Engineer: How does a small protein grip a site that offers both bare backbone and greasy side chains, bordered by lysines and arginines? The target is an SDR family NAD(P)-dependent oxidoreductase from Leptospira levettii, possibly just one domain.

Target: MKGERKGLILFGSLVGFQGVPWASTYAATKAFIQSFAEGLYWEYKKSGVDVISVAPGPVQSGFGERAGMLMGNAQETRGIAKKVLKNLGKSITIRPGFLSKFLGYSLILLPRYLRTLLLKQIMGKMVFGDKK

Starting minibinder: PRVFDDAEEAVRALGDSELRAYDYIVVASRRPSDVDRFALVFGYADFRVRVVREGDIVFGFAERR

Here is the predicted structure of the unmutated complex.
Amino acid sequence: MKGERKGLILFGSLVGFQGVPWASTYAATKAFIQSFAEGLYWEYKKSGVDVISVAPGPVQSGFGERAGMLMGNAQETRGIAKKVLKNLGKSITIRPGFLSKFLGYSLILLPRYLRTLLLKQIMGKMVFGDKK
Amino acid sequence: PRVFDDAEEAVRALGDSELRAYDYIVVASRRPSDVDRFALVFGYADFRVRVVREGDIVFGFAERR
């Protein structure tokens, strides 16, 4: 009968797929969540529990959402719950929105050294260069 | 608020198979906004929703009525 499955939706992040300079503790907690969700996905698949990790990029994370009243951002963040729920039971990880997909899939193709180097450059700008 | 409009549209657009397959869903995040989006969707669906903060993590528990 429909309505007998359970769902578990955990929020990871793009930053959980590699180390991130100046955000290493945050990235570590997100890596924990991502690995945890991936393991549980397979462990519970036959037990009627569907598990998914939501891995948004930095633009769509806390900063973007709080300040994301811009019309373009509002459209991109609309329907995130819809997209996640459509993929529950079908995917281990969902990257909501175009930017999260582009960045996430592009970074995954790189060795971890290059990923951490790129994130060093991006985070360096955000940490040291975003004062007007 | 446009968040409420999105939640109602999301429930309507999801169709029966996505939400009807589940009788209980938990959403967990360090950010309340992540959980709130799901809570709104579940509130438009036939789910009873509880939001609980435990330390740095916000939990949304959704149980079908």
């Amino acid at each position: 009968m429909k309505g007998e499955r359970k769902g578990l939706i955990l929020f990871g992040s793009l930053v959980g797929f590699q180390g991130v300079p100046w955000a290493s503790t945050y990235a570590a907690t997100k890596a924990f969540i991502q690995s945890f969700a991936e393991g549980l996905y397979w462990e519970y698949k036959k037990s009627g529990v569907d598990v998914i990790s939501v891995a948004p990029g930095p633009v769509q994370s806390g900063f973007g959402e709080r300040a994301g009243m811009l019309m373009g951002n509002a459209q991109e963040t609309r329907g995130i719950a819809k997209k996640v729920l459509k993929n529950l039971g079908k995917s281990i990880t969902i990257r909501p929105g175009f930017l999260s997909k582009f960045l996430g899939y592009s970074l995954i193709l790189l060795p971890r050294y290059l990923r951490t180097l790129l994130l060093k450059q991006i985070m360096g700008k955000m940490v040291f260069g975003d004062k007007k | 608020p446009r968040v409420f409009d999105d939640a109602e549209e999301a429930v309507r657009a999801l169709g029966d198979s996505e939400l009807r397959a589940y009788d209980y869903i938990v959403v967990a995040s360090r950010r309340p906004s992540d959980v709130d989006r799901f809570a709104l969707v579940f509130g438009y669906a036939d789910f009873r929703v509880r939001v609980v903060r435990e330390g740095d993590i916000v939990f949304g528990f959704a149980e079908r009525r």

Analyst: Every structure and effect here comes from prediction, and real binding may differ. The binder's first strand pairs with the target's strand around Gly7 to Phe11, while its helices cover target Ala81 to Lys86.

Engineer: Could E18D, R20Y and R31A give the binder a tighter hold?

Analyst: No, a looser hold is predicted, with no reliable pose. Binder Glu18 lies against target Lys86, Arg31 against target Ser61 and Gly62, and Arg20 only grazes the target. Shortening the first two may cost contact.

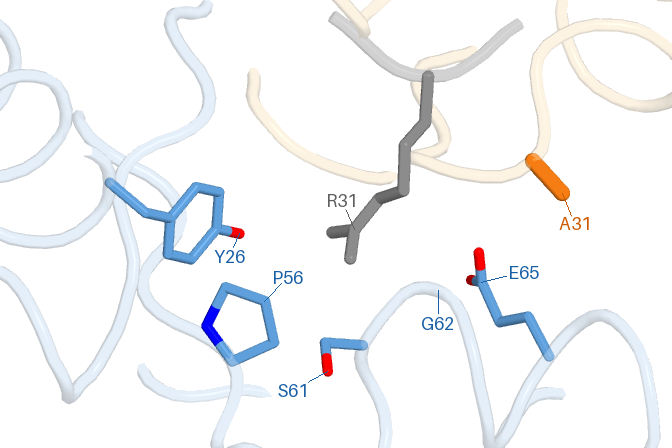
R31A overlaid on the earlier pose near target Ser61 and Gly62, with the old side chain gray, the new orange and target residues blue. Dashes in these pictures mark polar contacts in a single prediction; some don't hold up in repeat predictions, and the text doesn't count them.

Engineer: Would I regret ordering E9D, D23E and I25F?

Analyst: Probably; predicted binding gets far worse, and placement becomes uncertain. Binder Asp23 salt-bridges target Lys6 and Ile25 fits against target Gly7 and Ile9, so larger side chains may disrupt the strand pairing. Binder Glu9 is peripheral.

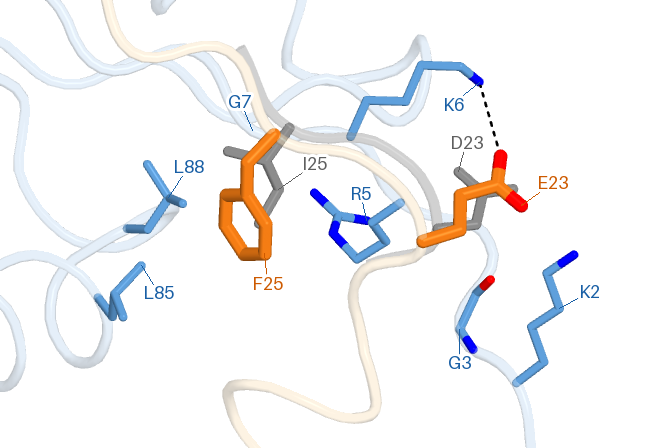
D23E and I25F near target Arg5, Lys6 and Gly7.

Engineer: Would you expect Y22L with F42L to loosen the hold?

Analyst: Yes, it loosens greatly in the model, leaving no dependable pose. Binder Tyr22 nestles against target Arg5 to Gly7 and hydrogen-bonds to target Asp50 and the Leu88 backbone, which leucine's side chain cannot do. Binder Phe42, touching target Leu85, changes too, so blame is uncertain.

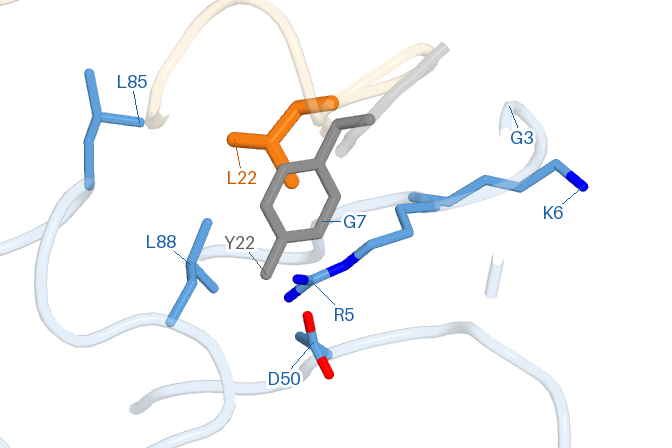
Y22L near target Arg5, Asp50 and Leu88.

Engineer: How would you classify the variant with R2K, V26A, S33R and D34R?

Analyst: Strongly affinity-reducing, as modelled, with no settled pose. Alanine offers target Leu8 less surface than binder Val26 does. The new arginines replace Ser33, hydrogen-bonded to target Glu65, and Asp34, beside target Phe11. Binder Arg2 has no stable contact to lose.

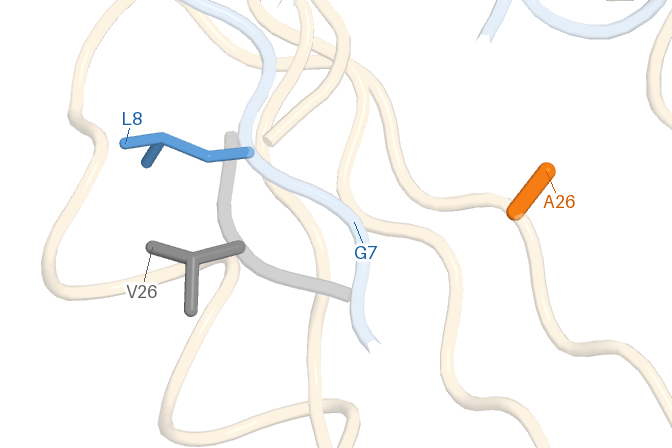
V26A overlaid on the earlier pose beside target Gly7 and Leu8.

Engineer: Are R30Y and S33N expected to increase affinity?

Analyst: Yes, an increase is expected, making this the working design. Binder Arg30 has no lasting contact, whereas Tyr30 rests on target Thr29 and Ile33. Asn33 gives up the hydrogen bond to target Glu65, so the added ring contact is the likelier benefit.

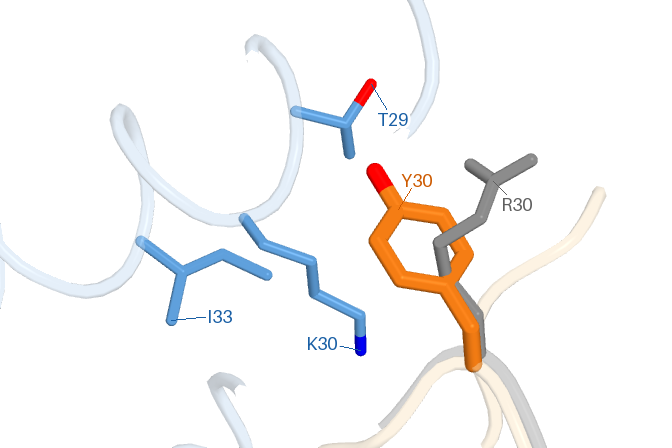
R30Y near target Thr29, Lys30 and Ile33.

Engineer: Does the Y22W, V27G, R31N variant show enhanced affinity over that design?

Analyst: No, predicted affinity is sharply diminished, and the pose is unresolved. Tryptophan is bulkier than binder Tyr22 and lacks its hydroxyl. Glycine removes Val27's contact with target Ile9 and Phe11 and favors strands poorly. Binder Arg31 only brushes the target here.

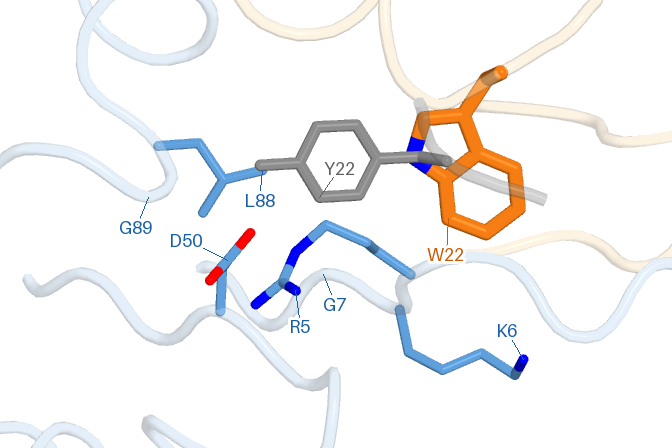
Y22W overlaid on the earlier pose near target Asp50 and Leu88.

Engineer: Could F4Y, A21R and Y24E tighten the hold?

Analyst: Yes, a tighter hold is predicted, and all three carry forward. Binder Glu24 keeps tyrosine's contacts and adds a salt bridge to target Lys6. Arg21 extends backbone pairing to target Glu4 and bonds to the target's Leu88 backbone, while Tyr4 stays clear. Elsewhere, binder Glu18 pairs with target Lys90 and Arg37 bonds to target Thr77.

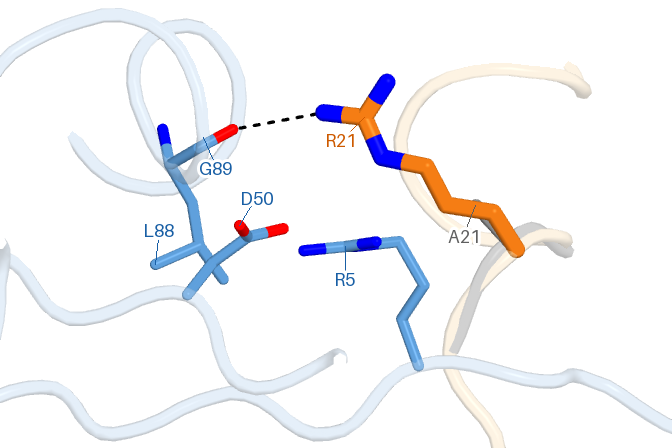
A21R near target Arg5 and Leu88.

Engineer: Is A28Q with F42I an order I'd regret?

Analyst: Probably; computed binding gets worse. Binder Gln28 keeps the backbone bonds and reaches target Leu10, and Ile42 still meets target Leu85. Binder Val41 gains target Ala81, but Ala13 loses target Lys82 and Ile25 loses target Ile9, suggesting a less favorable seating.

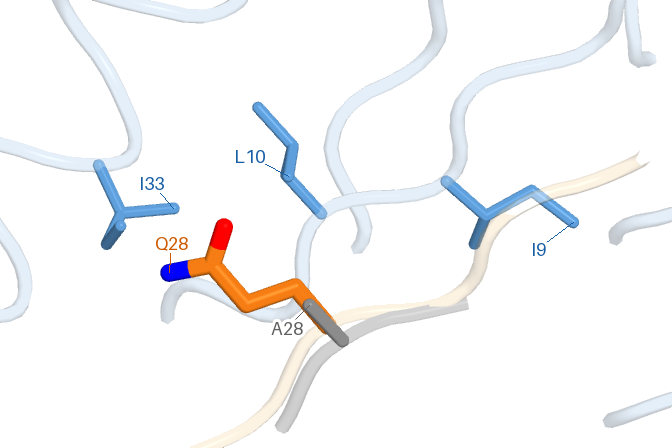
A28Q near target Ile9, Leu10 and Ile33.

Engineer: Should L19V, E24D and F38Y loosen the hold?

Analyst: Yes, drastically, according to a prediction that yields no trustworthy pose. Binder Phe38 sits among target Ile9, Phe11, Ala81, Val84 and Leu85, where a hydroxyl could be stranded without a partner. The other mutations shorten side chains reaching target Leu85 and Lys6.

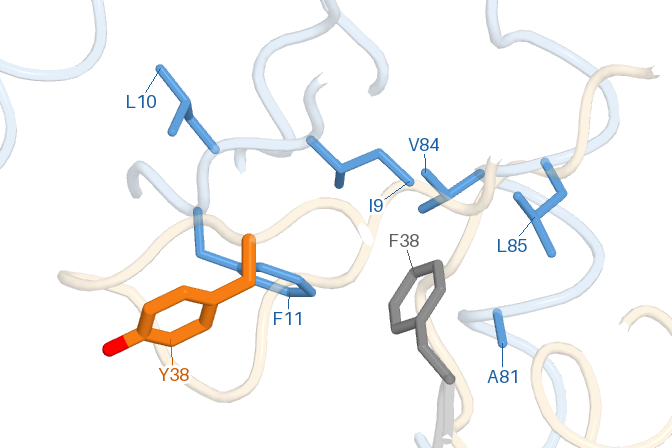
F38Y overlaid on the earlier pose among target Ile9, Phe11, Val84 and Leu85.

Engineer: Is R20N with V26L affinity-enhancing, affinity-reducing or neutral?

Analyst: Neutral in the model, so the working design stays. Binder Leu26 touches target Leu8 as valine does. Asn20 gains a backbone bond to target Gly3, while binder Arg37 loses its bond to target Thr77.

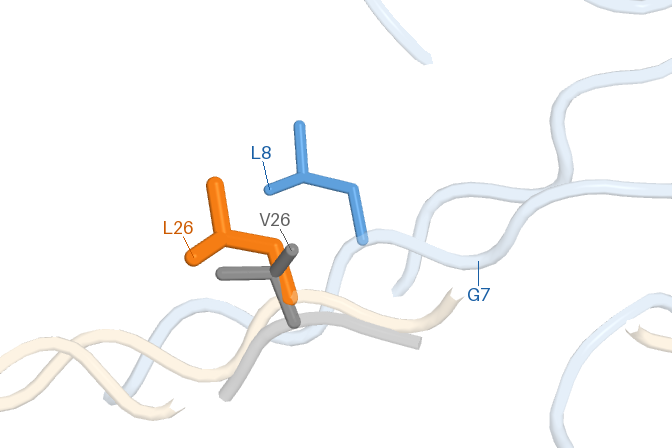
V26L beside target Gly7 and Leu8.

Engineer: Are A10Y, V26Y and R31H expected to raise affinity?

Analyst: No; a decrease is expected. Binder His31 adds hydrogen bonds to the target's Tyr26 and Ser61 backbone, but the binder's own Tyr26 loses target Leu8, and Tyr10 merely skims target Lys82. The binder's first helix also loses contacts with target Arg78, Lys82 and Leu85, possibly outweighing the gains.

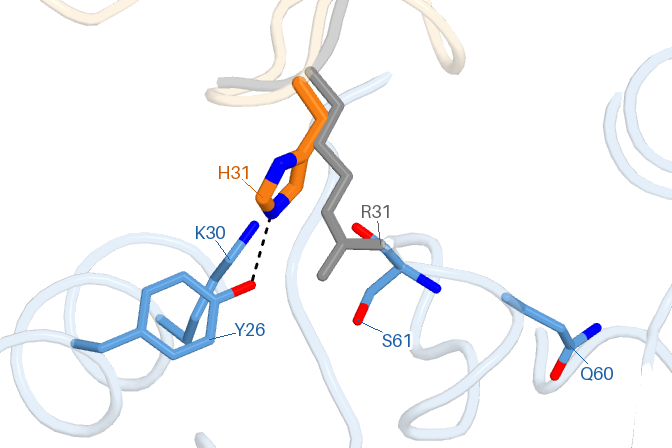
R31H near target Tyr26, Gln60 and Ser61.

Engineer: Do P1N, A10V, E18Q and G43E enhance affinity over the working design?

Analyst: Yes, predicted affinity is enhanced, and this becomes the working design. Binder Val10 settles against target Lys82, which alanine hardly reaches. Gln18 trades contacts with target Lys86 and Lys90 for hydrogen bonds to the target's Leu85 and Leu88 backbone. Asn1 and Glu43 make no steady contact, and binder Leu14, Arg21 and Arg37 each shed an interaction.

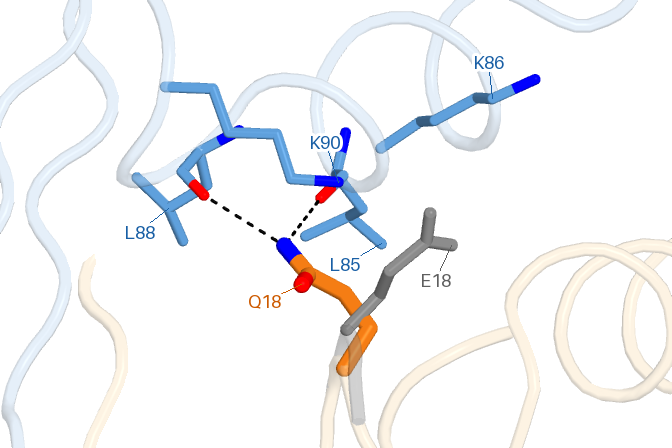
E18Q near target Leu85, Lys86, Leu88 and Lys90.

Engineer: Could V10L with Q18E give a tighter hold?

Analyst: No, the modelled hold is looser. Binder Leu10 additionally reaches target Arg78, and Leu14 replaces Ala13 against target Lys82, but Glu18 loses the backbone bonds. Glutamine's amide can donate to carbonyls and a carboxylate cannot, which plausibly explains the drop.

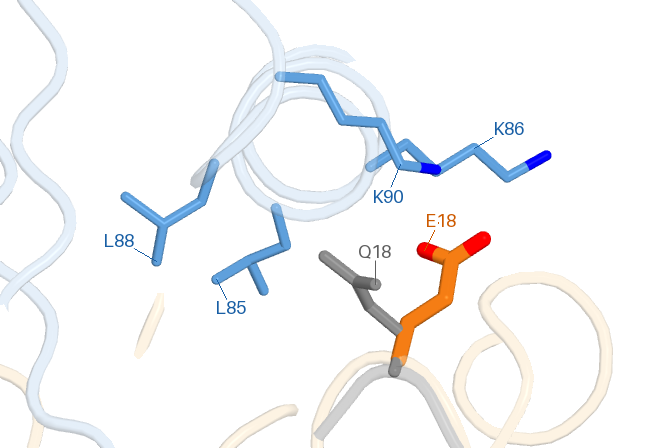
Q18E near target Leu85, Leu88 and Lys90.

Engineer: Would I regret D23N, I25Y and A28I?

Analyst: Probably; binding is predicted to be much worse, with no credible pose. Binder Asn23 lacks the charge for target Lys6, while Tyr25 and Ile28 may crowd the strand where it meets target Gly7 to Phe11.

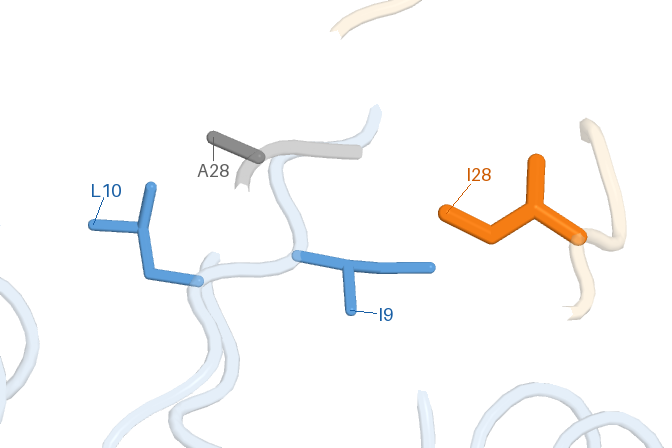
A28I overlaid on the earlier pose beside target Ile9 and Leu10.

Engineer: Would you expect L19R, D23N and S29A to loosen the hold?

Analyst: Yes, severe loosening is expected, and the binder's position is uncertain. Asp23's charge disappears again, arginine brings charge to where Leu19 meets target Leu85, and Ser29 is trimmed beside target Phe11. Their separate costs are unknown.

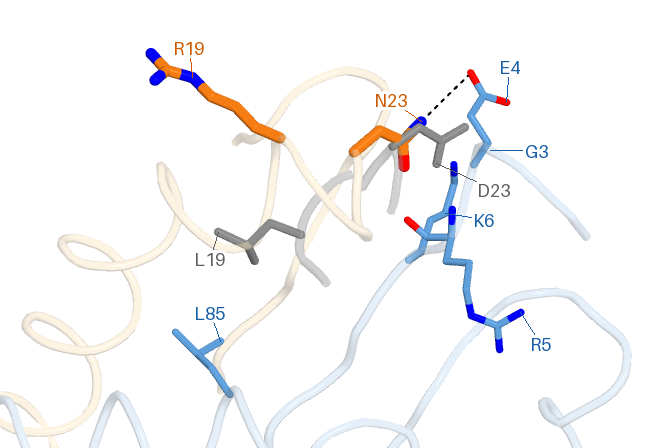
D23N and L19R near target Lys6 and Leu85.

Engineer: How would you classify Y30F, F38L, V41I and F42L together?

Analyst: Predicted neutral, so they are not kept. Binder Phe30 retains tyrosine's contacts, suggesting the hydroxyl is dispensable. Leu38 loses target Val84 but keeps its other neighbors, and Ile41 and Leu42 both touch target Leu85. Tolerance of F42L here points toward Y22L as the earlier pair's problem.

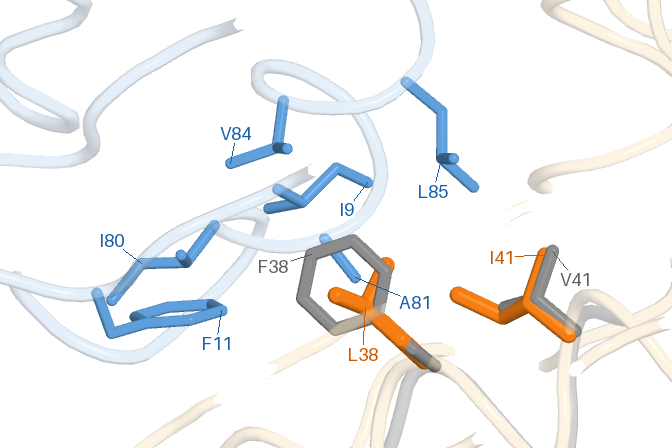
F38L and V41I near target Ile9, Phe11, Val84 and Leu85.

Engineer: Is an affinity increase expected from D23E, V26S and A28W?

Analyst: No; a large decrease is expected, without a convincing pose. Binder Glu23 keeps the charge but alters its reach toward target Lys6, Ser26 is polar beside target Leu8, and Trp28 adds considerable bulk to the paired strand.

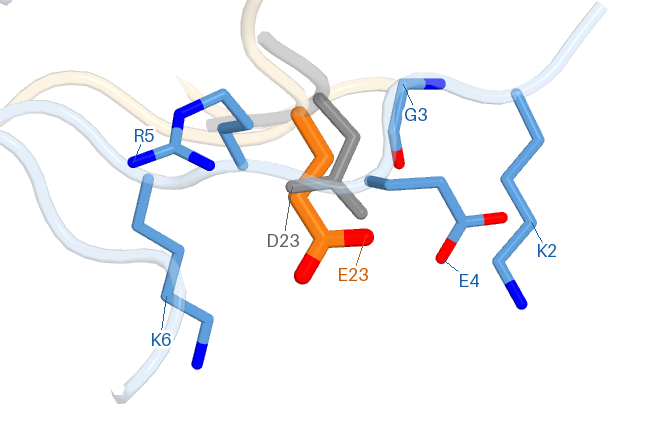
D23E near target Glu4, Arg5 and Lys6.

Engineer: Does the Q18Y, Y22E, R31S, V41R variant show enhanced affinity?

Analyst: No, computed affinity is greatly diminished, and no clear pose emerges. Binder Gln18's amide and Tyr22's ring both vanish, and Glu22 might repel target Asp50. Ser31 shortens a side chain beside target Gln60 and Ser61, and Arg41 brings charge near target Leu85.

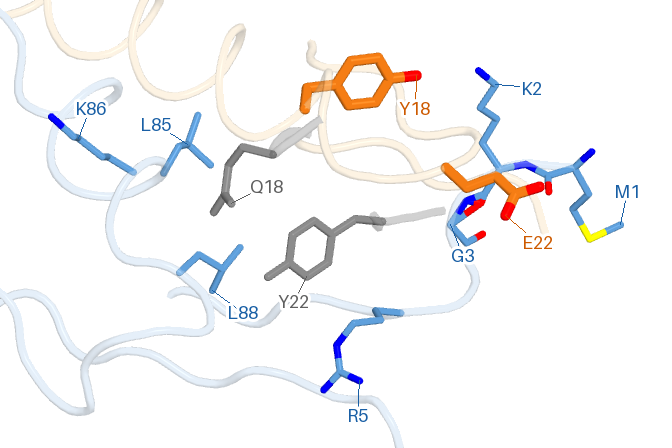
Y22E and Q18Y overlaid on the earlier pose near target Arg5, Leu85 and Leu88.

Engineer: Which design comes out best?

Analyst: The one carrying P1N, F4Y, A10V, E18Q, A21R, Y24E, R30Y, S33N and G43E. It is predicted to bind far better than the start, with a confidently modelled interface.

Final sequence: NRVYDDAEEVVRALGDSQLRRYDEIVVASYRPNDVDRFALVFEYADFRVRVVREGDIVFGFAERR

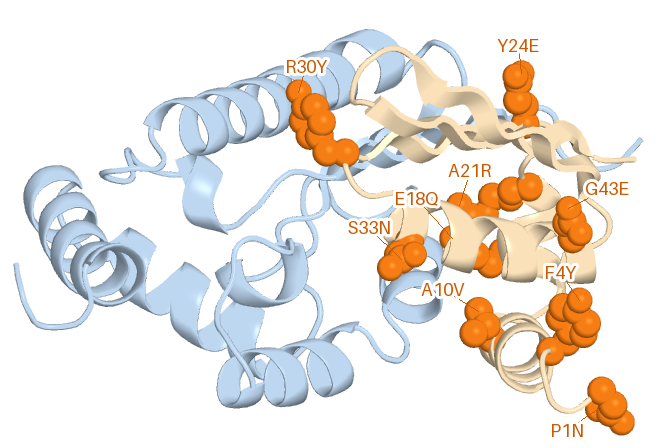
The final complex, target pale blue and binder pale orange, with side chains that differ from the start as orange spheres.

Engineer: What does this target want from a binder?

Analyst: The predictions favor a paired strand with binder Asp23 and Glu24 at target Lys6, and aliphatic residues at binder positions 25 to 27. They favor Tyr22 bonding to target Asp50 and Leu88, Gln18 donating to the target's backbone, and an aromatic at 30 against target Thr29 and Ile33. Binder positions 19, 38 and 42 suit nonpolar side chains around target Leu85, and Val10 suits target Lys82.

Since mutations always come in groups, individual effects are inferred. The predictions nevertheless argue against replacing binder Tyr22 or Asp23, enlarging Ile25 or Ala28, or putting polar groups into the hydrophobic patch.